Nanobody substitutions against Pseudomonas prophage PSSB64-02

The target is a protein, or possibly one domain of a protein, from the Pseudomonas prophage PSSB64-02. Its site is almost entirely helical and mixes hydrophobic side chains with glutamines and acidic residues.

Target sequence: MTLHQATIDEARDCARLFRLGRDIEGALKMVELIDRSMPLLGEMSAVDQAKGAQVLGEILACQERQDWIGLADWLEVEFVELF

Starting binder, a nanobody (VHH): EVQLVESGGGLVQPGGSLRLSCAASGFTIMFLGMSWVRQAPGKGLEWIGRILVPGGTEYNPSLKSLVTISRDNSKNTLYLQMNSLRAEDTATYYCAREPPLFLFPPPNPLDALDYWGQGTTVTVSS

Here is the predicted structure of the unmutated complex.
Amino acid sequence: MTLHQATIDEARDCARLFRLGRDIEGALKMVELIDRSMPLLGEMSAVDQAKGAQVLGEILACQERQDWIGLADWLEVEFVELF
Amino acid sequence: EVQLVESGGGLVQPGGSLRLSCAASGFTIMFLGMSWVRQAPGKGLEWIGRILVPGGTEYNPSLKSLVTISRDNSKNTLYLQMNSLRAEDTATYYCAREPPLFLFPPPNPLDALDYWGQGTTVTVSS
């Protein structure tokens, strides 16, 4: 399993927690996910890095408004597509 | 290892302008919020503003007209442009990093910052 596939799997696991209403567990797992994802994103092209920053910004916006289902959607679709 | 190194400080005349730089290493600056903070001699810390992911800015309302925060992602560097400088802008200026995510953002933006640079000193002669 590649580092990219492991990251995709972790994002999906995190999204499942949010969908189950386990918001605090989901948020804690997402902190670890994002922290581990940064080196991978940092090695990408400038275009892909910009895409990654846009996706992360949308995820953070969902968290600020407590839109946990929207956050799960971003993780499962746009975030995993970065990898 | 995360490092933030500020530069560009020095002596400037009142009414002058100055651009400070913050070179980041150990992480990619565009993926995190970053702040500028200052501390005048004998005073407490004053939050100046921040740049967000994906790039919007927020400023301390009392400084909003005097400062501009920007970054150059290709150089992994944050900037603070200061204009119309006054004697009261004499301070040590720090850049600081927000952690990857906040579960519960604290009400004081200074409490949200996990790594700080060593600072660069700006002196505005009166």
């Amino acid at each position: 399993m590649t580092l990219h596939q492991a990251t995709i799997d972790e994002a999906r696991d995190c999204a499942r927690l949010f969908r189950l209403g386990r918001d605090i567990e989901g948020a804690l797992k997402m902190v670890e996910l994002i922290d581990r994802s940064m080196p991978l994103l940092g090695e990408m092209s400038a275009v892909d890095q910009a895409k990654g920053a846009q996706v992360l910004g949308e995820i953070l916006a969902c968290q600020e408004r407590q839109d946990w289902i929207g956050l799960a959607d971003w993780l499962e679709v746009e975030f995993v597509e970065l990898f | 290892e995360v490092q933030l190194v500020e530069s560009g400080g020095g002596l400037v005349q009142p009414g002058g302008s100055l651009r400070l730089s913050c070179a980041a290493s150990g992480f990619t600056i565009m993926f995190l919020g970053m702040s500028w903070v200052r501390q005048a001699p004998g005073k407490g810390l004053e939050w100046i503003g921040r740049i967000l992911v994906p790039g919007g800015t927020e400023y301390n309302p009392s400084l909003k007209s005097l400062v501009t925060i920007s970054r150059d992602n290709s150089k992994n560097t944050l900037y603070l442009q200061m204009n119309s400088l006054r004697a009261e802008d004499t301070a040590t200026y720090y850049c600081a990093r927000e952690p990857p995510l906040f579960l519960f953002p604290p009400p004081n933006p200074l409490d949200a910052l996990d790594y700080w640079g060593q600072g660069t000193t700006v002196t505005v002669s009166s």

Structures and outcomes alike are computed rather than measured, with each effect resting on how a structure prediction rates the interface. Numbering is sequential along each chain and follows no antibody scheme. Each mutant is made from, and compared with, the working design, meaning the best so far. All substitutions are in the binder, whose binding loops are CDR1, CDR2 and CDR3.

1. Q: What does Pro54Gly do in CDR2? A: Predicted affinity holds steady, and the starting design stays. The proline only grazes target Ala53, Gln54 and Gly57, and glycine still brushes the last of these, so there seems little to lose.

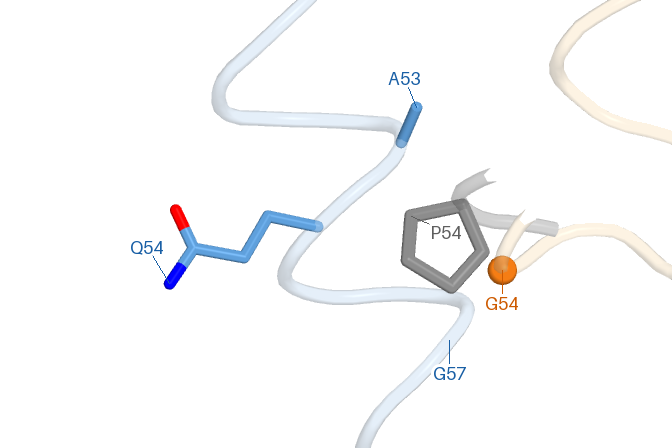
Pro54Gly beside target Ala53, Gln54 and Gly57, with the old side chain gray, the new one orange and target residues blue. Here and below, any dashes link polar atoms that lie close in one sampled model; the text goes by what most predictions agree on, which may be fewer bonds.

2. Q: How does Thr28Lys/Met30Gln/Leu52Arg/Leu101Val fare? A: Predicted affinity rises, and this becomes the working design. In CDR2, Leu52 has no steady partner, whereas Arg52 forms a salt bridge with target Glu64, joined by binder Arg50. In CDR1, Lys28 remains peripheral and Gln30 sits more loosely than methionine against target Gln49 and Ala50. In CDR3, Val101 trades target Leu60 for Ala27. Charge pairing is a plausible cause, but no substitution is isolated.

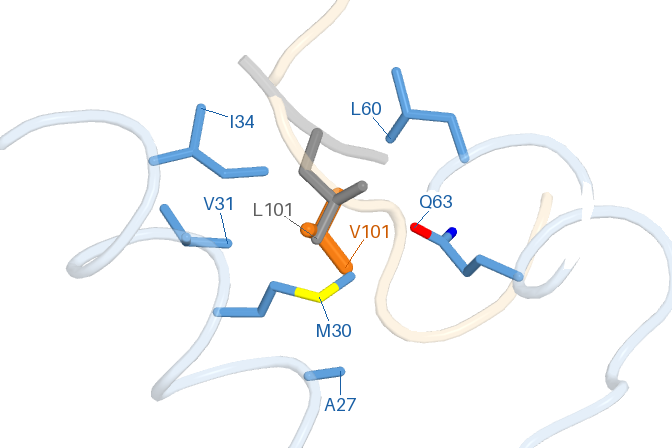
Leu101Val among target Ala27, Met30, Val31, Leu60 and Gln63.

3. Q: What follows from Val101Pro in CDR3? A: Predicted affinity falls, so valine stays. Valine rests against target Ala27, Met30, Val31 and Gln63, while proline meets only Leu60. Binder Arg50 loses its salt bridge, although binder Gln30 gains a hydrogen bond to target Gln49. Proline's constrained backbone may bend the loop unfavorably.

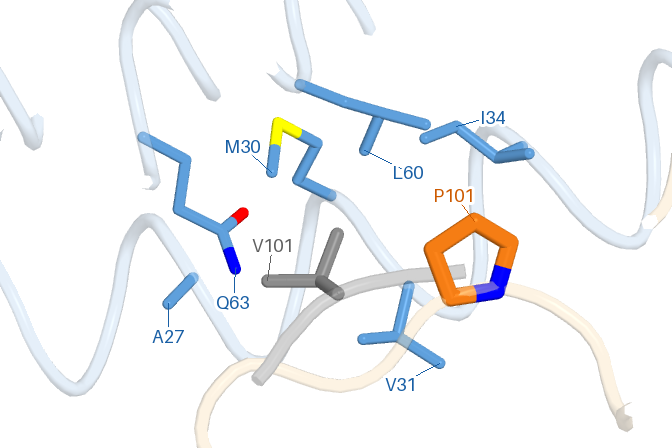
Val101Pro with target Ala27, Met30, Val31, Leu60 and Gln63.

4. Q: What is the effect of Phe102Leu in CDR3? A: There is little change in predicted affinity, and Phe102 is retained. Both residues hydrogen-bond to target Gln63 through the backbone, which probably explains the tolerance. The salt bridge from binder Arg50 to target Glu64 disappears without evident cost.

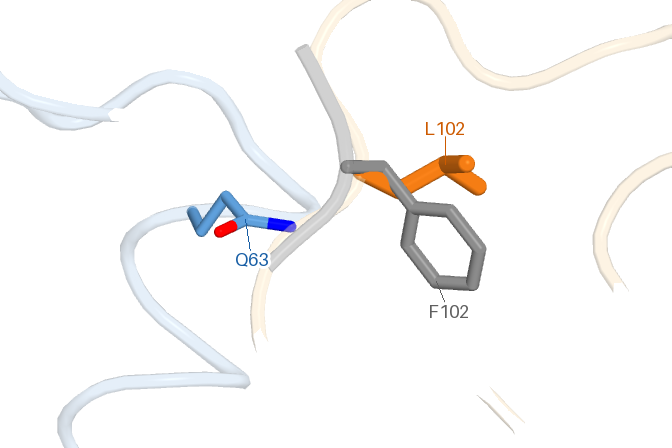
Phe102Leu next to target Gln63.

5. Q: How does Val101Ser compare? A: Predicted affinity is about level, and the working design stands. Of valine's partners, the small, polar serine keeps only target Val31. Valine's packing therefore seems to add little, and proline's penalty here is unlikely to come from lost packing alone.

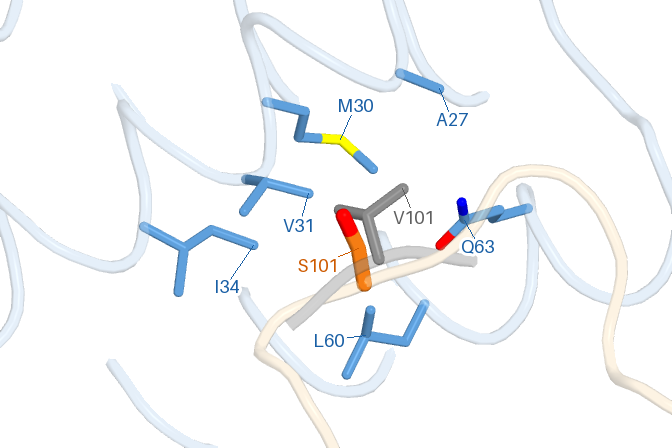
Val101Ser near target Ala27, Met30, Val31 and Gln63.

6. Q: What happens with Val53Phe in CDR2? A: Predicted affinity falls sharply, and valine is kept. It lies against target Ala53, Leu56, Gly57 and Leu60, along one face of a helix, whereas the mutant cannot be placed with confidence. An aromatic ring may be too bulky for so close an approach.

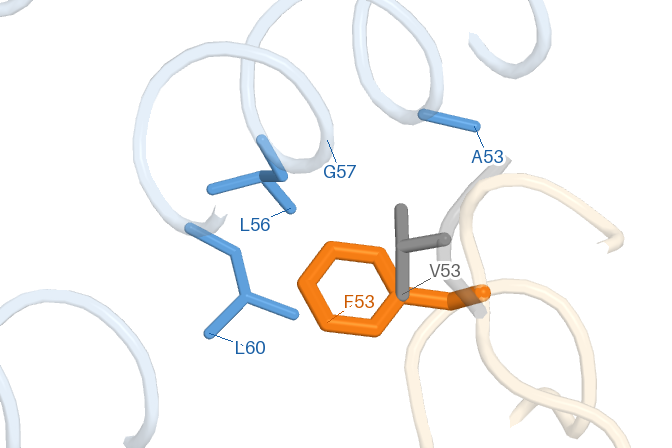
Val53Phe with target Ala53, Leu56, Gly57 and Leu60.

7. Q: What comes of Gln30Thr/Arg50Asn/Arg52Thr/Pro100Leu? A: Predicted affinity falls, and the set is dropped. The short, neutral replacements for the arginines give up both salt bridges to target Glu64, and binder Val53 and Pro54 lose some packing. Thr30 makes only light contact, like the glutamine, while Leu100 keeps target Ile34 and swaps Val31 for Met38. Lost charge pairing may contribute, though its share is unknown.

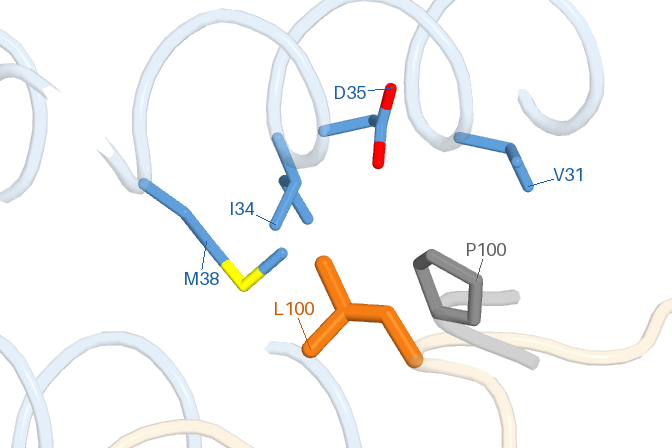
Pro100Leu beside target Val31, Ile34, Asp35 and Met38.

8. Q: What does Leu32Arg do in CDR1? A: Predicted affinity rises greatly, and Arg32 enters the working design. Leucine leans on target Met38, whereas the long, positively charged arginine reaches target Asp35 to form a salt bridge. Binder Leu103 also picks up target Val31. The new charge pair appears to outweigh the loss of binder Arg50's bridge and of some packing by binder Phe31 and Val53.

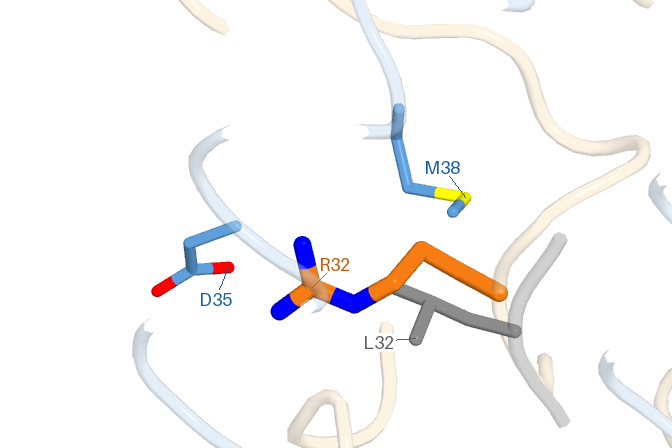
Leu32Arg with target Asp35 and Met38.

9. Q: How does Val101Ile fare? A: Predicted affinity hardly moves, so valine remains. Both branched side chains touch target Met30, Val31 and Gln63, and isoleucine takes up target Ile34 in place of Leu60. This looks like an even exchange of hydrophobic contacts.

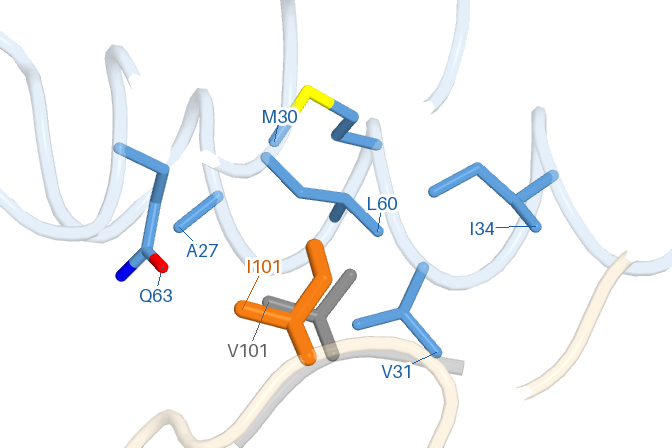
Val101Ile among target Met30, Val31, Ile34, Leu60 and Gln63.

10. Q: What is the effect of Lys28Ser/Phe31Val/Arg32Phe/Phe102Met? A: Predicted affinity falls steeply, and none is adopted. In the working design, Lys28 meets target Gly42, Phe31 nestles among target Met38, Leu41, Gln49 and Ala53, and Phe102 skims target Gln63. The mutant shrinks that CDR1 aromatic and removes the charge paired with target Asp35. Either could matter, but without a reliable model of the complex the cause stays open.

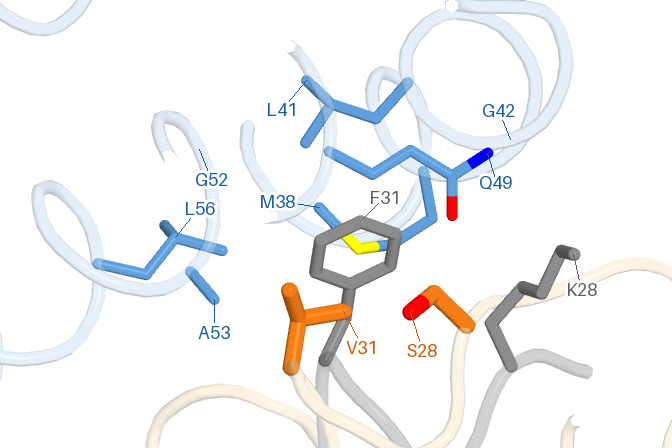
Phe31Val and Lys28Ser near target Met38, Leu41, Gly42, Gln49 and Ala53.

11. Q: What happens with Gln30His in CDR1? A: Predicted affinity falls, leaving glutamine in place. Glutamine lies against target Gln49 and Ala53, while histidine hydrogen-bonds to Gln49, and binder Arg32 adds contact with target Met38. These contacts do not clearly explain the decline.

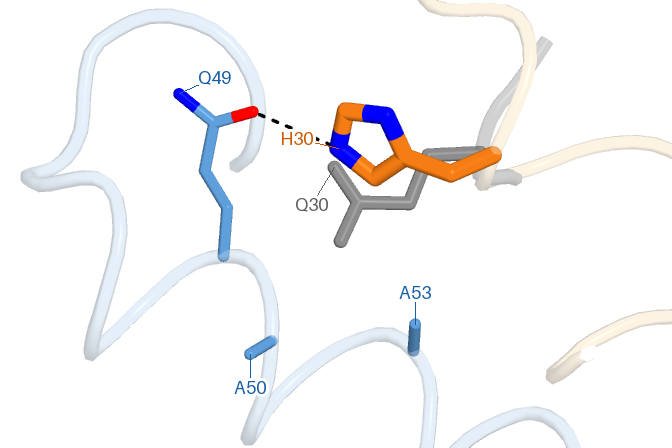
Gln30His beside target Gln49, Ala50 and Ala53.

12. Q: What follows from Leu103Thr in CDR3? A: There is a large fall in predicted affinity, and leucine stays. It covers a hydrophobic patch of target Ala27, Leu28 and Val31, whereas threonine ends up faintly touching target Gln63 and Glu64. The shorter, more polar side chain probably cannot hold the loop on that patch.

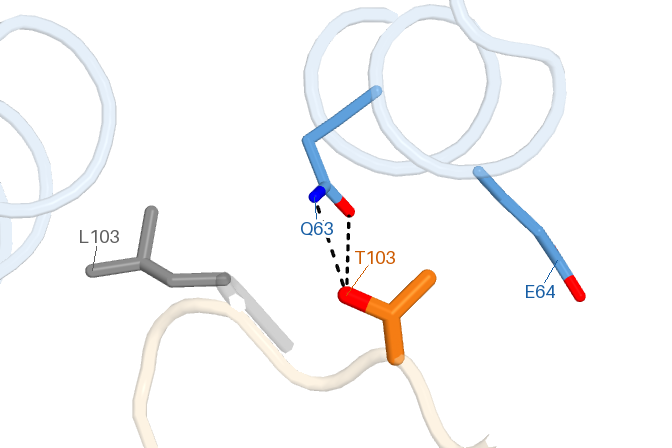
Leu103Thr near target Gln63 and Glu64, with the old binder laid onto the new pose.

13. Q: How does Pro54Tyr compare? A: Predicted affinity falls a long way, so proline is retained. Proline now sits against target Ala53 and Gln54, and tyrosine keeps only Gln54. Binder Val53 loses target Leu56, though binder Phe31, Arg32 and Arg50 gain contacts. Since glycine is tolerated in the starting design, tyrosine's bulk is a likelier cause than the loss of proline's rigidity.

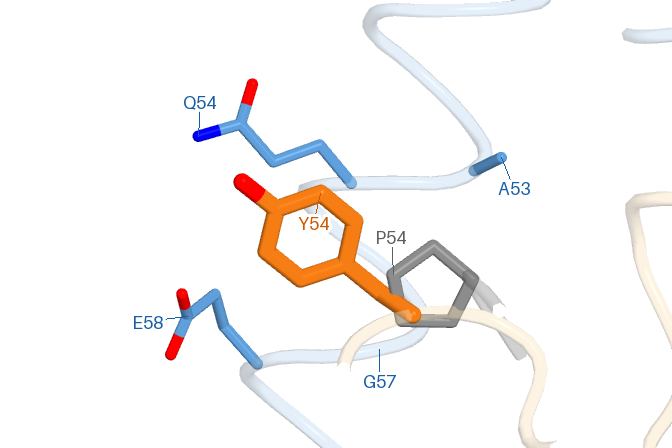
Pro54Tyr with target Ala53, Gln54, Gly57 and Glu58.

14. Q: What comes of Phe31Thr/Val53Leu/Phe102Thr/Leu103Met? A: Predicted affinity falls heavily, and the working design is unchanged. No trustworthy arrangement emerges for this mutant. It alters the residues that cover target Met38 and Leu41, Ala53 and Leu56, and Ala27 and Val31, along with a light contact at Gln63. Disturbing hydrophobic packing in all three loops may be too much, but no single substitution can be blamed.

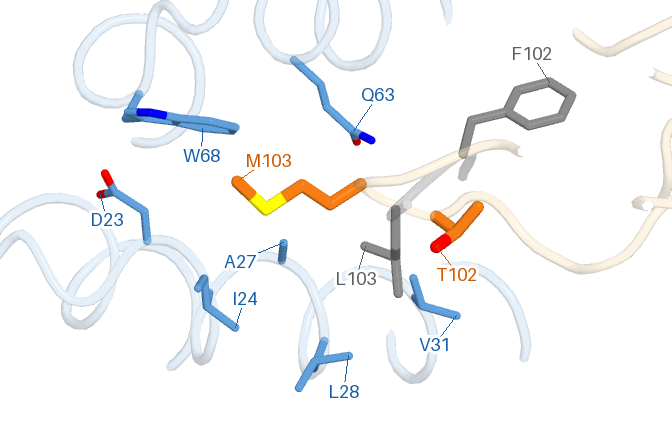
Leu103Met and Phe102Thr near target Ala27, Leu28, Val31 and Gln63.

15. Q: What does Leu103Gly do? A: Predicted affinity falls sharply, and leucine again remains. Glycine gives up the packing against target Ala27, Leu28 and Val31, merely brushing Ala27 and Gln63. Binder Arg32 also loses its salt bridge, and binder Pro100 leaves target Ile34. Together with the threonine result, this suggests that a sizeable hydrophobic side chain here steadies the interface.

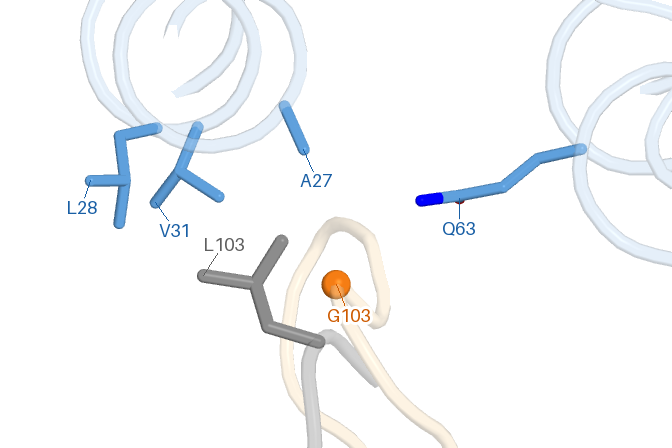
Leu103Gly with target Ala27, Leu28, Val31 and Gln63.

16. Q: What happens with Val101Phe? A: Predicted affinity rises, and Phe101 is carried forward. The ring keeps valine's contacts with target Met30, Leu60 and Gln63, leaves Val31, and reaches Phe18, Ala27, Ile34, Trp68 and Leu71. It seems to fill a hydrophobic pocket more deeply than valine, serine or isoleucine can. Elsewhere, binder Arg50 regains its bridge and binder Val53 adds target Gly57 and Leu60, while binder Leu103 moves off target Leu28 and Val31.

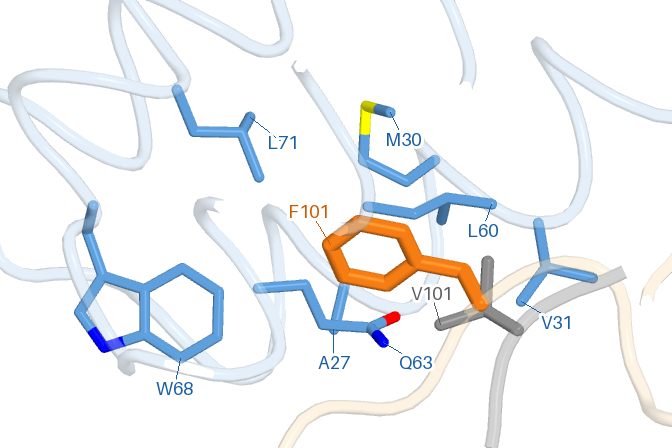
Val101Phe among target Ala27, Met30, Leu60, Gln63, Trp68 and Leu71.

17. Q: How does Lys28Leu/Gln30Arg/Pro100Leu/Phe101Pro fare? A: Predicted affinity falls far, and the set is discarded. Of the ring's partners, Pro101 keeps only target Leu60 and Gln63. Leu100 spreads onto target Asp35, and binder Arg32 and Arg50 lose their salt bridges. Binder Leu28 sits loosely by target Gly42, while Arg30 adds target Ala50. Emptying the pocket is a likely contributor, though the effects cannot be separated.

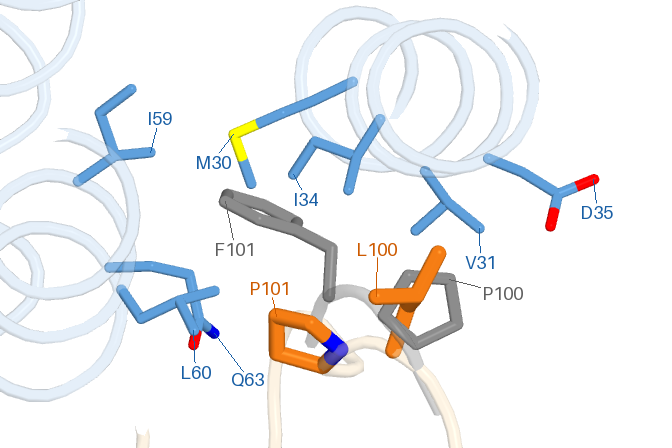
Phe101Pro and Pro100Leu near target Val31, Ile34, Asp35, Leu60 and Gln63.

18. Q: What does Phe102Leu do with Phe101 beside it? A: Predicted affinity stays about the same, and Phe102 is kept. The backbone hydrogen bond to target Gln63 persists, again suggesting that the main chain matters more here than the ring.

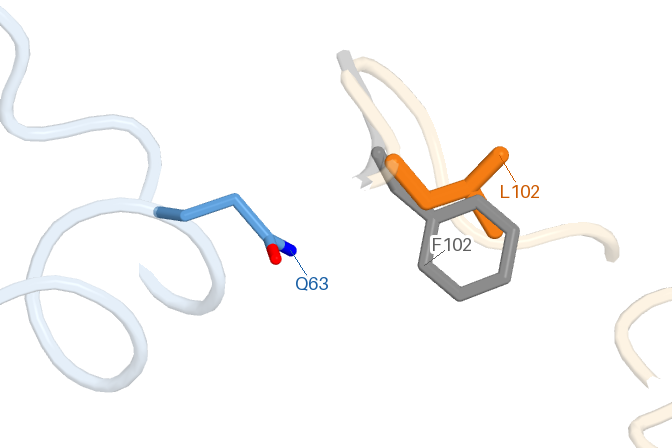
Phe102Leu beside target Gln63.

19. Q: What is the effect of Arg52Lys/Phe101Ala/Leu103Phe/Phe104Leu? A: Predicted affinity falls, so none is taken up. Ala101 only skims the pocket. Neither Lys52 nor binder Arg50 bridges to target Glu64, which now lies near the like charge of binder Glu58. Phe103 preserves contact with target Asp23, Ile24, Ala27 and Trp68, as Leu104 does with target Gln66. The contacts point toward positions 52 and 101, without isolating either.

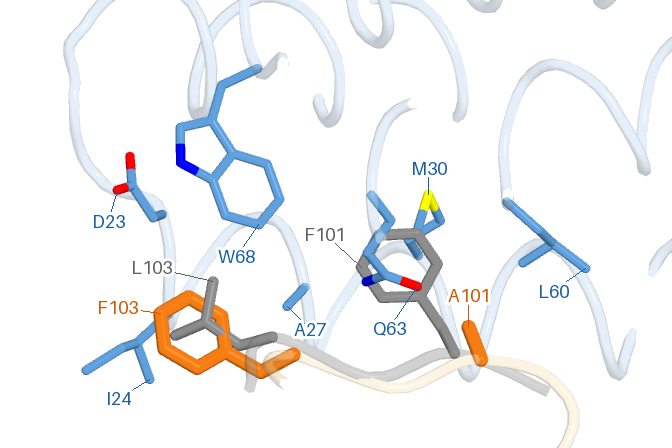
Phe101Ala and Leu103Phe with target Asp23, Ile24, Ala27, Met30, Leu60 and Trp68.

The best design overall is mutant 16, which carries Thr28Lys/Met30Gln/Leu32Arg/Leu52Arg/Leu101Phe relative to the start. Its predicted affinity is far higher than the starting design's, and its interface is modelled with confidence.

Final sequence: EVQLVESGGGLVQPGGSLRLSCAASGFKIQFRGMSWVRQAPGKGLEWIGRIRVPGGTEYNPSLKSLVTISRDNSKNTLYLQMNSLRAEDTATYYCAREPPFFLFPPPNPLDALDYWGQGTTVTVSS

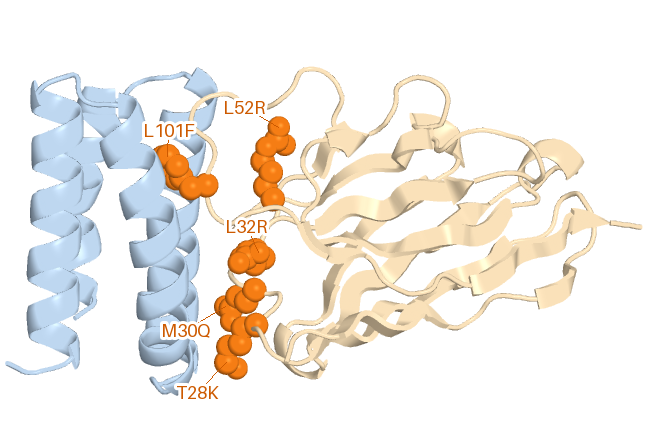
The whole final complex, with the target pale blue, the binder pale orange and the side chains that differ from the start as orange spheres.

The predictions favor a binder with a hydrophobic center and arginines facing the target's acidic residues. The clearest support is for Arg32, paired with target Asp35, and an aromatic Phe101 in the pocket lined by target Phe18, Met30, Leu60, Trp68 and Leu71. Binder Arg50 and Arg52 pair with target Glu64, though they are changed only in combinations and the Arg50 bridge comes and goes.

Around these, the predictions favor a large hydrophobic residue at binder position 103 and compact ones at 53 and 54. Glutamine does better than histidine at 30. Binder Phe31 and Pro100 look worth keeping, on evidence from combined substitutions only, while position 102 accepts phenylalanine or leucine. For predicted affinity, the things to avoid are aromatic bulk at 53 or 54, proline at 101, and a small or polar residue at 103.